# Mutating a minibinder against Ulex europaeus anti-H(O) lectin 1

The binder covers a surface of anti-H(O) lectin 1 from Ulex europaeus that is built mostly from loops, mixing nonpolar side chains, exposed backbone and charged groups.

Target sequence: SDDLSFKFKNFSQNGKDLSFQGDASVIETGVLQLNKVGNNLPDETGGIARYIAPIHIWNCNTGEVASFITSFSFFMETSANPKAATDGLTFFLAPPDSPLRRAGGYFGLFEDTKDNDSSYQTVAVEFDTIGSPVNFDDPGFPHIGIDVNRVKSINAERWNKRYGLNNVANVEIIYEASSKTLTASLTYPSDQTSISVTSIVDLKEILPEWVSVGFSGGTYIGRQATHEVLNWYFTSNLINTNS

Starting binder, 73 residues: SVKEKVNTILDFIKGKATLKELKKVLKEIFKDMGFTDKQFDKFMKNLDEKKDDPDEREAWLDLFIIDYLKAMQ

The predicted pose of the binder on its target:
Amino acid sequence: SDDLSFKFKNFSQNGKDLSFQGDASVIETGVLQLNKVGNNLPDETGGIARYIAPIHIWNCNTGEVASFITSFSFFMETSANPKAATDGLTFFLAPPDSPLRRAGGYFGLFEDTKDNDSSYQTVAVEFDTIGSPVNFDDPGFPHIGIDVNRVKSINAERWNKRYGLNNVANVEIIYEASSKTLTASLTYPSDQTSISVTSIVDLKEILPEWVSVGFSGGTYIGRQATHEVLNWYFTSNLINTNS
Amino acid sequence: SVKEKVNTILDFIKGKATLKELKKVLKEIFKDMGFTDKQFDKFMKNLDEKKDDPDEREAWLDLFIIDYLKAMQ
């Protein structure tokens, strides 16, 4: 059928069920690391990890759109200089053949030369640790946002006081096809605080019928932070009368 | 000069320059970069909102310096 579910309790045993672009890899502790850290030469470091199998997210013959739930825990650490942490990470849906694009504040999903372009066919939830001082469409502070074909979020919530750094965050993202509602919720187990952002998103108007799902993340020039995913659960359900 | 303006931002970060001195220099930088008064006002609002988090403010101003230097190449 066109339903799909998978679970990574950690990434140590099933790295072959992921594909990687750029700097993303699974390190020996079973953690998915989206970028490199250290003194290496690139101005920016970033990467993409995708589940190996595509997801049937909507059916052009029936008009039906999938609902999905995904959850994961992530961790971001800057041991060298806490004030140097940038830029964050995303969970995304995009064409299976989409390329690695500009890192840093574009998360490997978008280009600095091409904004708000329907050819991206990309929906993402971003966890942005700094905000841009010169992109005046950006809120200019750390935030959680929903992105459609551009890095400027269609809706965003302030990410309180660096809780995204040096703390495990638990994320749940739910898409309800009947209401076209995408909701991302972040909870910190350490103090039970939570943040959520929600938007109406019509997936069939944005995405191809088949998508990949994954994570992207990275750093900007002269910045160092880890962007690590610790576990991941995903399930999607599509009613398909023609399959 | 570009160097003098950057040094004023760095002096502010180090506690060697006042917010008033910084604001004057930032206004000049915004003119150099071709940004509007509304954009300047948004920048200054964001800067003020970071007043109780010096580490975030410093990181944000460091990123701005990089953007300014790139624009002046």

All structures and binding effects described here come from computation, not experiment. Each step mutates the template, meaning the best design so far, which changes only where stated. Mutated positions always belong to the binder.

## Step 1: K to T at position 42, D to Q at 55, A to D at 59, D to Q at 62

This variant is predicted to be a worse binder than the template. D59 gains packing against target A84, but position 42 loses hydrogen bonds to the target backbone at F136 and D138, while 55 and 62 release target K83 and R223. These losses may outweigh the gain.

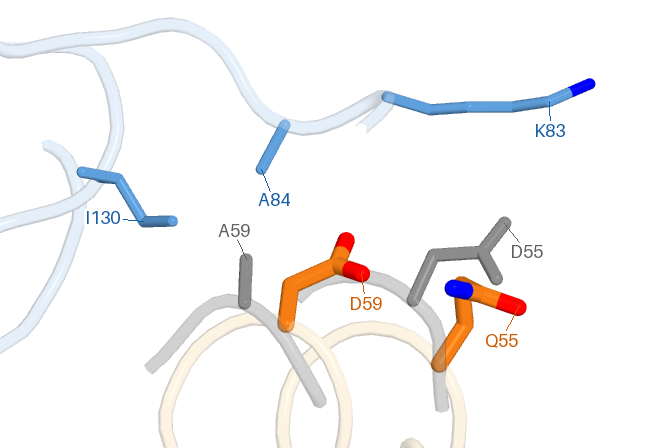
The mutations at 59 and 55, old side chains gray and new orange, with target K83, A84 and I130 in blue. In every panel, a dashed line is a polar contact in that particular model; a bond that most other predictions lack is treated as absent in the text.

## Step 2: F to W at position 35, N to E at 46

Predicted binding with this pair worsens. Loop residue W35 still lies against target V134 and F136, and E46 against target G140, so their contacts do not explain the decline.

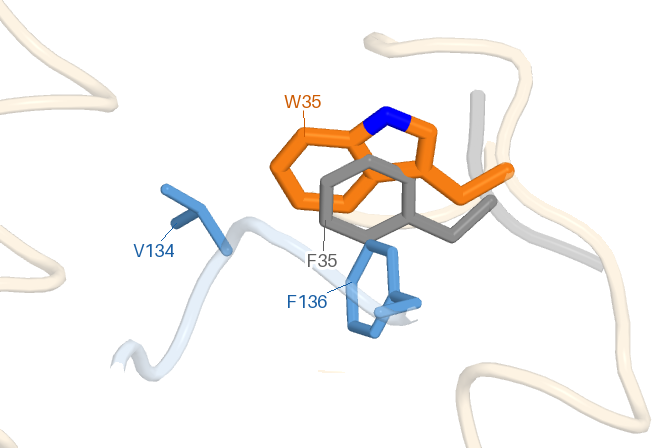
F to W at position 35, with target V134 and F136.

## Step 3: F to W at position 43, K to I at 50, D to Q at 62

The binder is now expected to bind far less readily, and has no reliable placement. In helix 3, tryptophan may crowd target P133, where F43 rested, and isoleucine cannot reproduce lysine's hydrogen bond to the backbone of target G140.

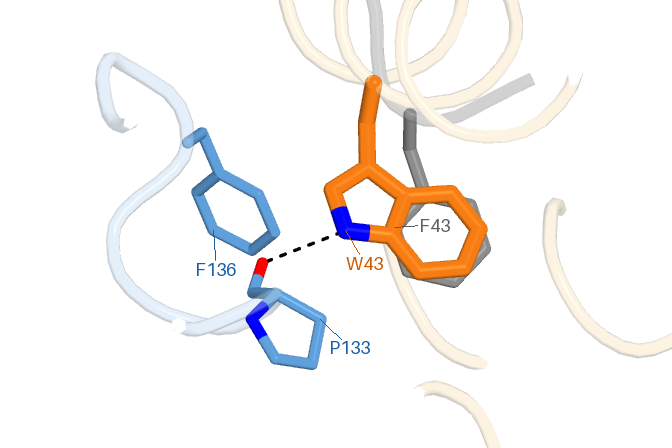
F to W at position 43, with target P133 and F136 and the old binder overlaid on the new pose.

## Step 4: K to N at position 14, D to N at 48, A to I at 59, D to T at 62

This variant is modelled as about as good a binder as the template. I59 reaches target P82, A84, I130, Y163 and R223, and T62 hydrogen-bonds to that arginine, yet the added contacts bring no net benefit. Positions 14 and 48 remain off the interface.

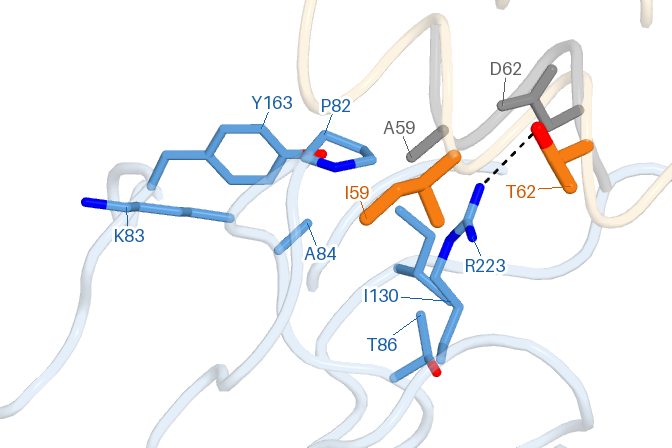
The mutations at 59 and 62, with target residues including I130, Y163 and R223.

## Step 5: N to D at position 46, E to S at 49

Computed binding with these helix 3 mutations improves, and both enter the template. D46 adds a hydrogen bond to the backbone of target G140. Position 49 gives up its salt bridge to target R158, which pairs with binder E56 instead. Either change could account for the gain.

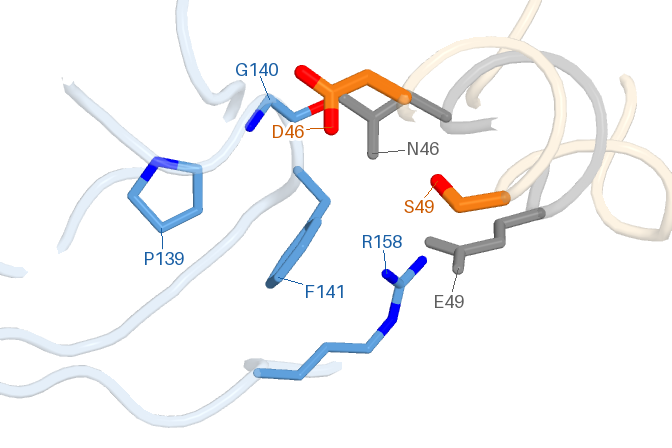
The mutations at 46 and 49, with target P139, G140, F141 and R158.

## Step 6: Q to F at position 39, K to Y at 50, D to Y at 55

With these mutations, the binder is predicted to bind much less readily. Its pose is uncertain, but the rings displace polar residues that contacted target F136, G140 and K83, respectively. Losing the K50 hydrogen bond or the D55 salt bridge may contribute.

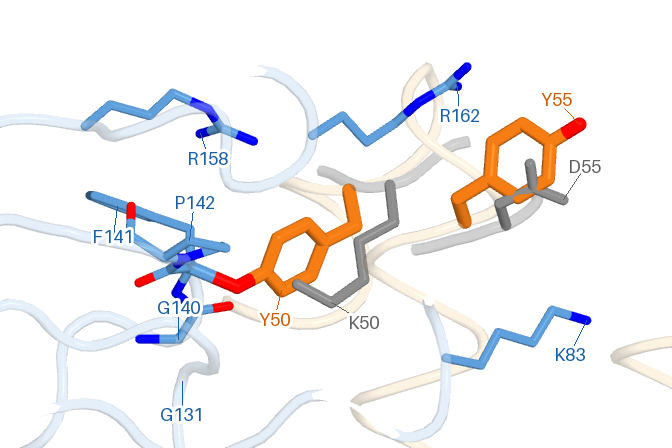
The tyrosine mutations at 50 and 55, with target residues including K83, G140 and R158.

## Step 7: V to I at position 2, S to A at 49

The variant is a worse predicted binder than the template. Position 2 has no stable target contact, and 49 only grazes target R158. Binder D46 loses its hydrogen bond to target G140, and binder D62 its salt bridge to target R223, suggesting an indirect effect.

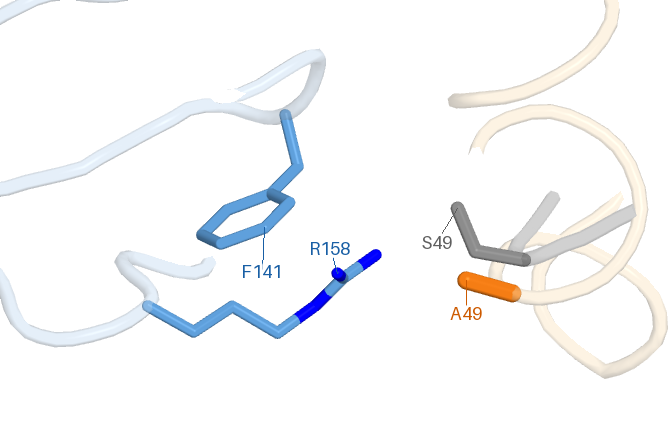
S to A at position 49, with target F141 and R158.

## Step 8: W to V at position 60, L to Q at 63

Modelled binding worsens sharply, leaving no dependable pose. In the template's helix 4, W60 hydrogen-bonds to the target backbone at G131 and G140, while L63 covers target I130, P133 and Y220. Valine's side chain cannot form those bonds, and polar glutamine probably suits that nonpolar patch poorly.

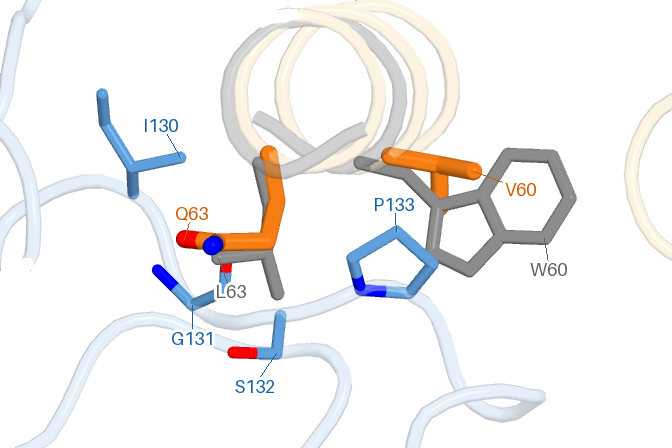
The mutations at 60 and 63, with target I130 through P133 and the old binder overlaid on the new pose.

## Step 9: Q to Y at position 39, W to F at 60

The binder is expected to bind far less readily and cannot be placed with confidence. Phenylalanine remains aromatic but lacks tryptophan's size and hydrogen-bonding NH. The change at 39, which touched target F136, may also contribute.

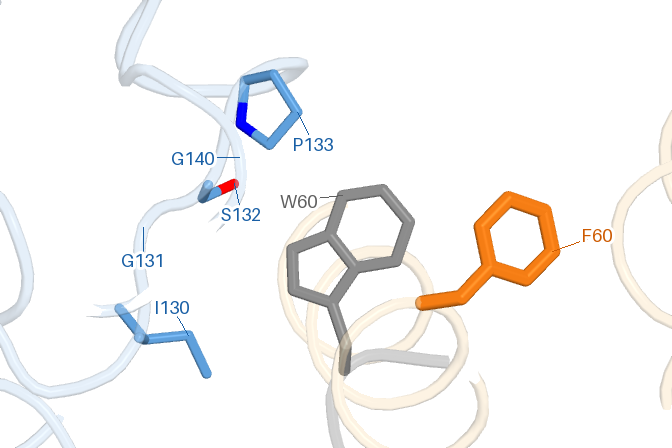
W to F at position 60, with target I130 through P133 and G140.

## Step 10: K to V at position 42, D to H at 46, E to D at 58, W to Y at 60

This variant is computed to be a far worse binder. Y60 retains packing against target P133 but loses both backbone hydrogen bonds, suggesting that its hydroxyl cannot replace the indole NH. V42 releases target D138, and D58 target K83. A new bond from H46 to the backbone of target P139 evidently does not compensate.

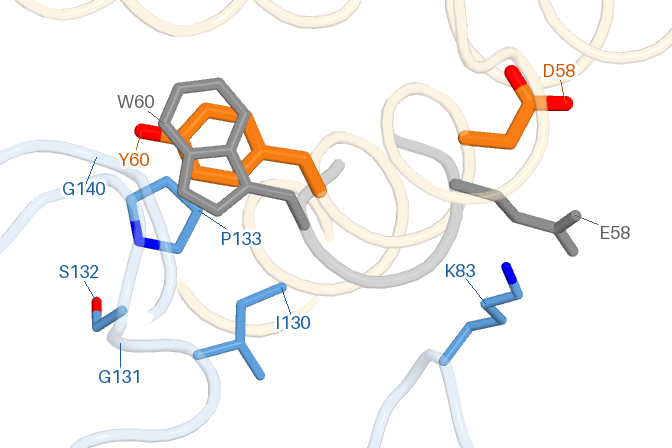
The mutations at 60 and 58, with target residues including K83, P133 and G140.

## Step 11: D to L at position 46, E to W at 56, W to M at 60, L to V at 63

Predicted binding falls steeply, and no trustworthy pose emerges. The mutations remove side chains that bonded to target G131, G140 and R158 and shorten one facing target Y220. Their effects cannot be separated.

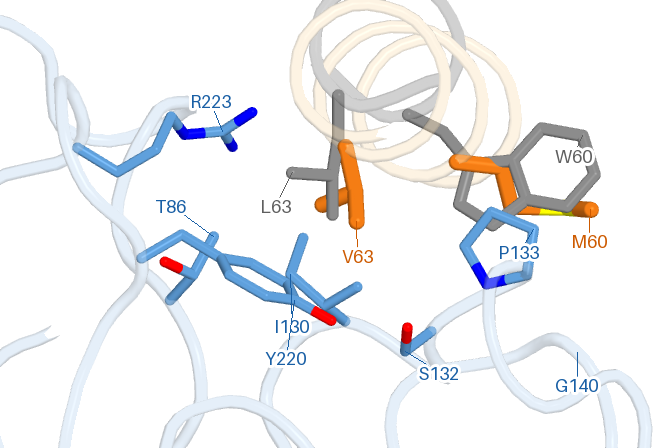
The mutations at 60 and 63, with target residues including I130, P133 and Y220.

## Step 12: E to N at position 56, L to M at 63, D to E at 67

The binder is now predicted to bind more readily, and all three mutations are carried forward. N56 trades a salt bridge with target R158 for a hydrogen bond to the backbone of target T129. Flexible M63 preserves packing against target I130, P133 and Y220. The longer E67 hydrogen-bonds to that tyrosine, which binder I66 also contacts, plausibly securing helix 4.

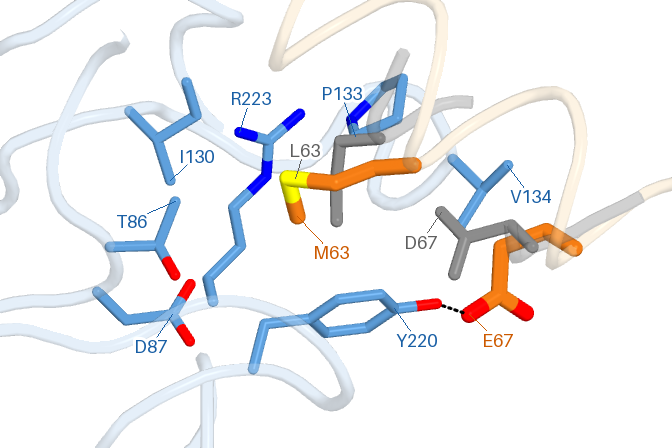
The mutations at 63 and 67, with target residues including I130, P133, V134 and Y220.

## Step 13: V to T at position 2, D to E at 32, D to N at 48, R to K at 57

This variant is modelled as a worse binder than the template. Of the four residues, only K57 engages the target, at the G140 backbone. Binder K50, N56 and W60 lose hydrogen bonds to target G140, T129 and G131, respectively, which may cost more than K57 adds.

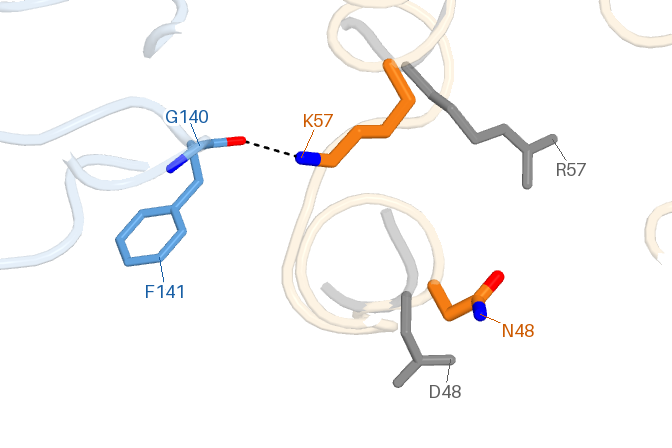
The mutations at 57 and 48, with target G140 and F141.

## Step 14: N to D at position 7, F to K at 35, Q to Y at 39, F to I at 64

Computed binding with this set worsens greatly. Positions 35 and 64 lose target V134, and binder K42 and F43 lose target F136. Thinner hydrophobic cover is a likely cause, despite a hydrogen bond from Y39 to target D137. Position 7 makes no lasting contact.

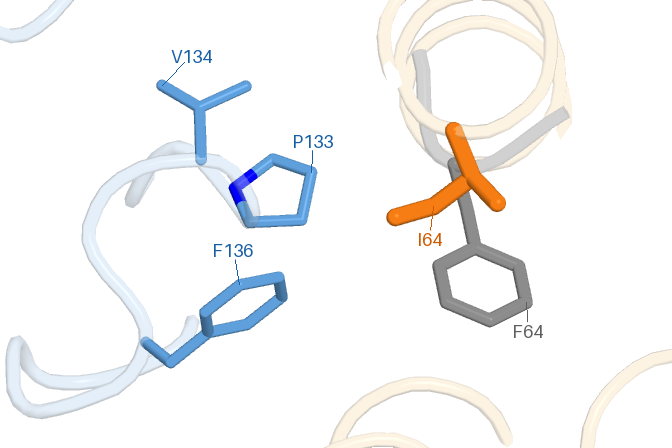
F to I at position 64, with target P133, V134 and F136.

## Step 15: A to Y at position 59, W to Y at 60

The binder is expected to bind much less readily, with no reliable pose. The indole that bonded to target G131 and G140 is again absent, and Y59 may add crowding near target I130 and R223.

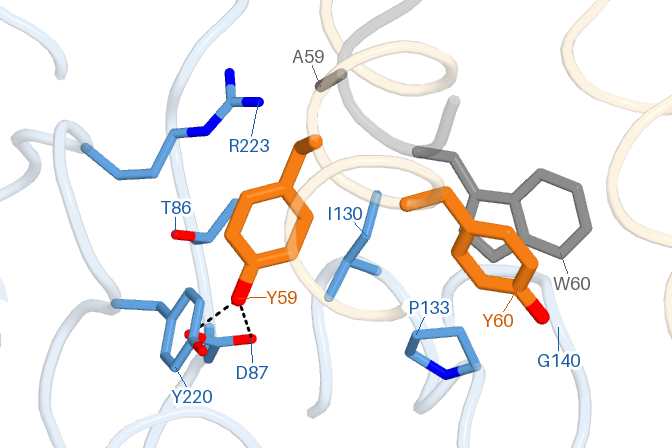
The tyrosine mutations at 59 and 60, with target residues including I130, G140 and R223.

## Step 16: D to E at position 32, T to S at 36

This variant is predicted to bind about as well as the template, which is retained. Both mutations are conservative, and neither site, in helix 2 and the following loop, consistently touches the target.

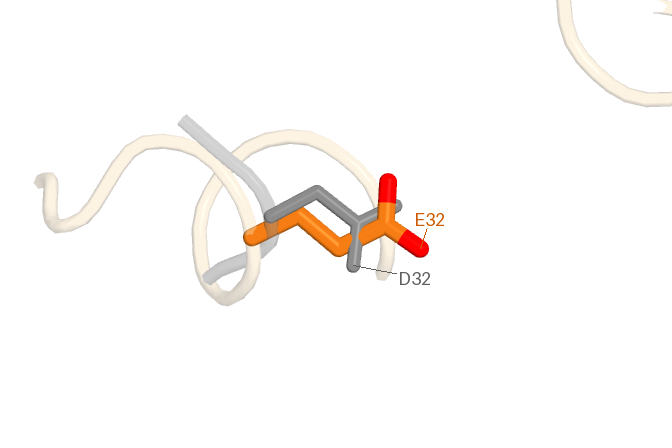
D to E at position 32, with no target residue near enough to show.

## Step 17: V to T at position 2, D to N at 41, R to K at 57, D to T at 62

Modelled binding improves slightly, and all four mutations join the template. Position 62 surrenders its salt bridge to target R223, against which binder A59 now rests. The other three sites make no stable target contact, and the small gain has no clear structural explanation.

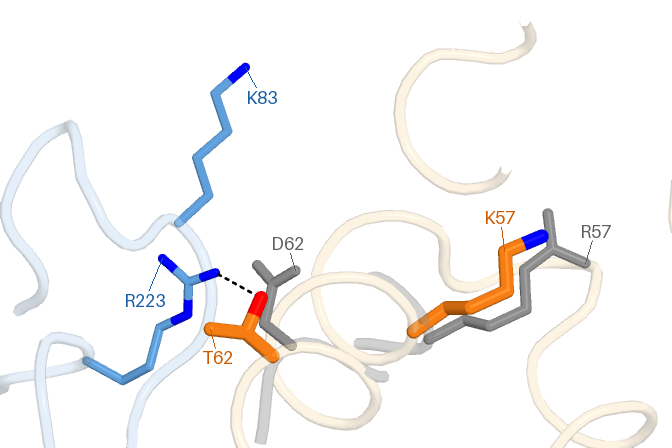
The mutations at 62 and 57, with target K83 and R223.

## Step 18: S to E at position 49, D to F at 55, T to W at 62, K to I at 70

The binder is now predicted to bind less readily. E49 forms a salt bridge with target R158 and F55 stays against target K83, but W62 and I70 find little to touch. Binder D46 detaches from target G140, and binder N56 from target P142, possibly explaining the loss.

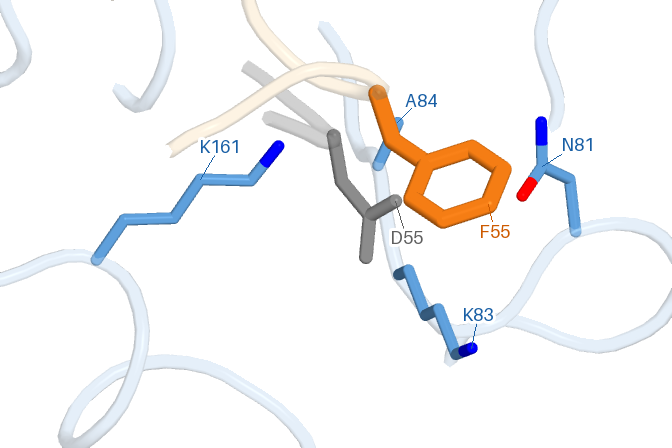
D to F at position 55, with target N81, K83, A84 and K161.

## The resulting design

The best design comes from step 17 and includes the mutations of steps 5 and 12. It is predicted to bind far better than the start, with moderate confidence in the modelled interface.

Final sequence: STKEKVNTILDFIKGKATLKELKKVLKEIFKDMGFTDKQFNKFMKDLDSKKDDPDNKEAWLTMFIIEYLKAMQ

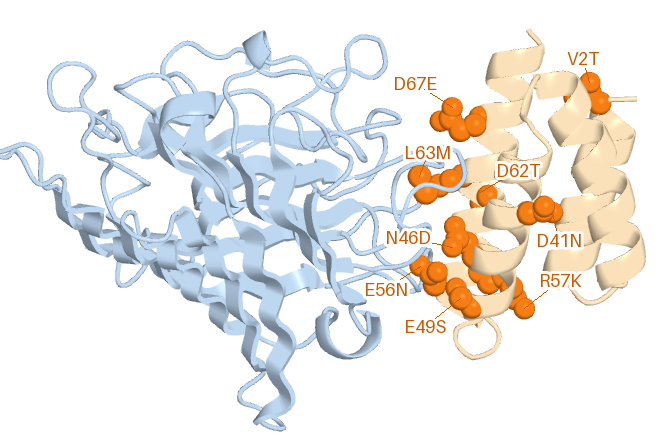
The final complex, with the target pale blue, the binder pale orange and side chains that differ from the start as orange spheres.

The predictions favor tryptophan at binder position 60, where it combines packing against target I130 and P133 with hydrogen bonds to the backbone of G131 and G140. Every variant replacing it fares far worse, although each also carries other mutations. Around it, they favor phenylalanines at 30, 35, 43 and 64 over target P133, V134 and F136, and a nonpolar residue such as methionine at 63.

The preferred polar residues are binder K42, D46 and K50, which bond to the target backbone at D138 and G140, and binder E67, which reaches target Y220. Small polar residues at 49 and 56 accompany the gains. The predictions discourage combinations that strip these backbone bonds, uncover the hydrophobic patch or put bulky aromatics at polar positions such as 39, 50 and 55.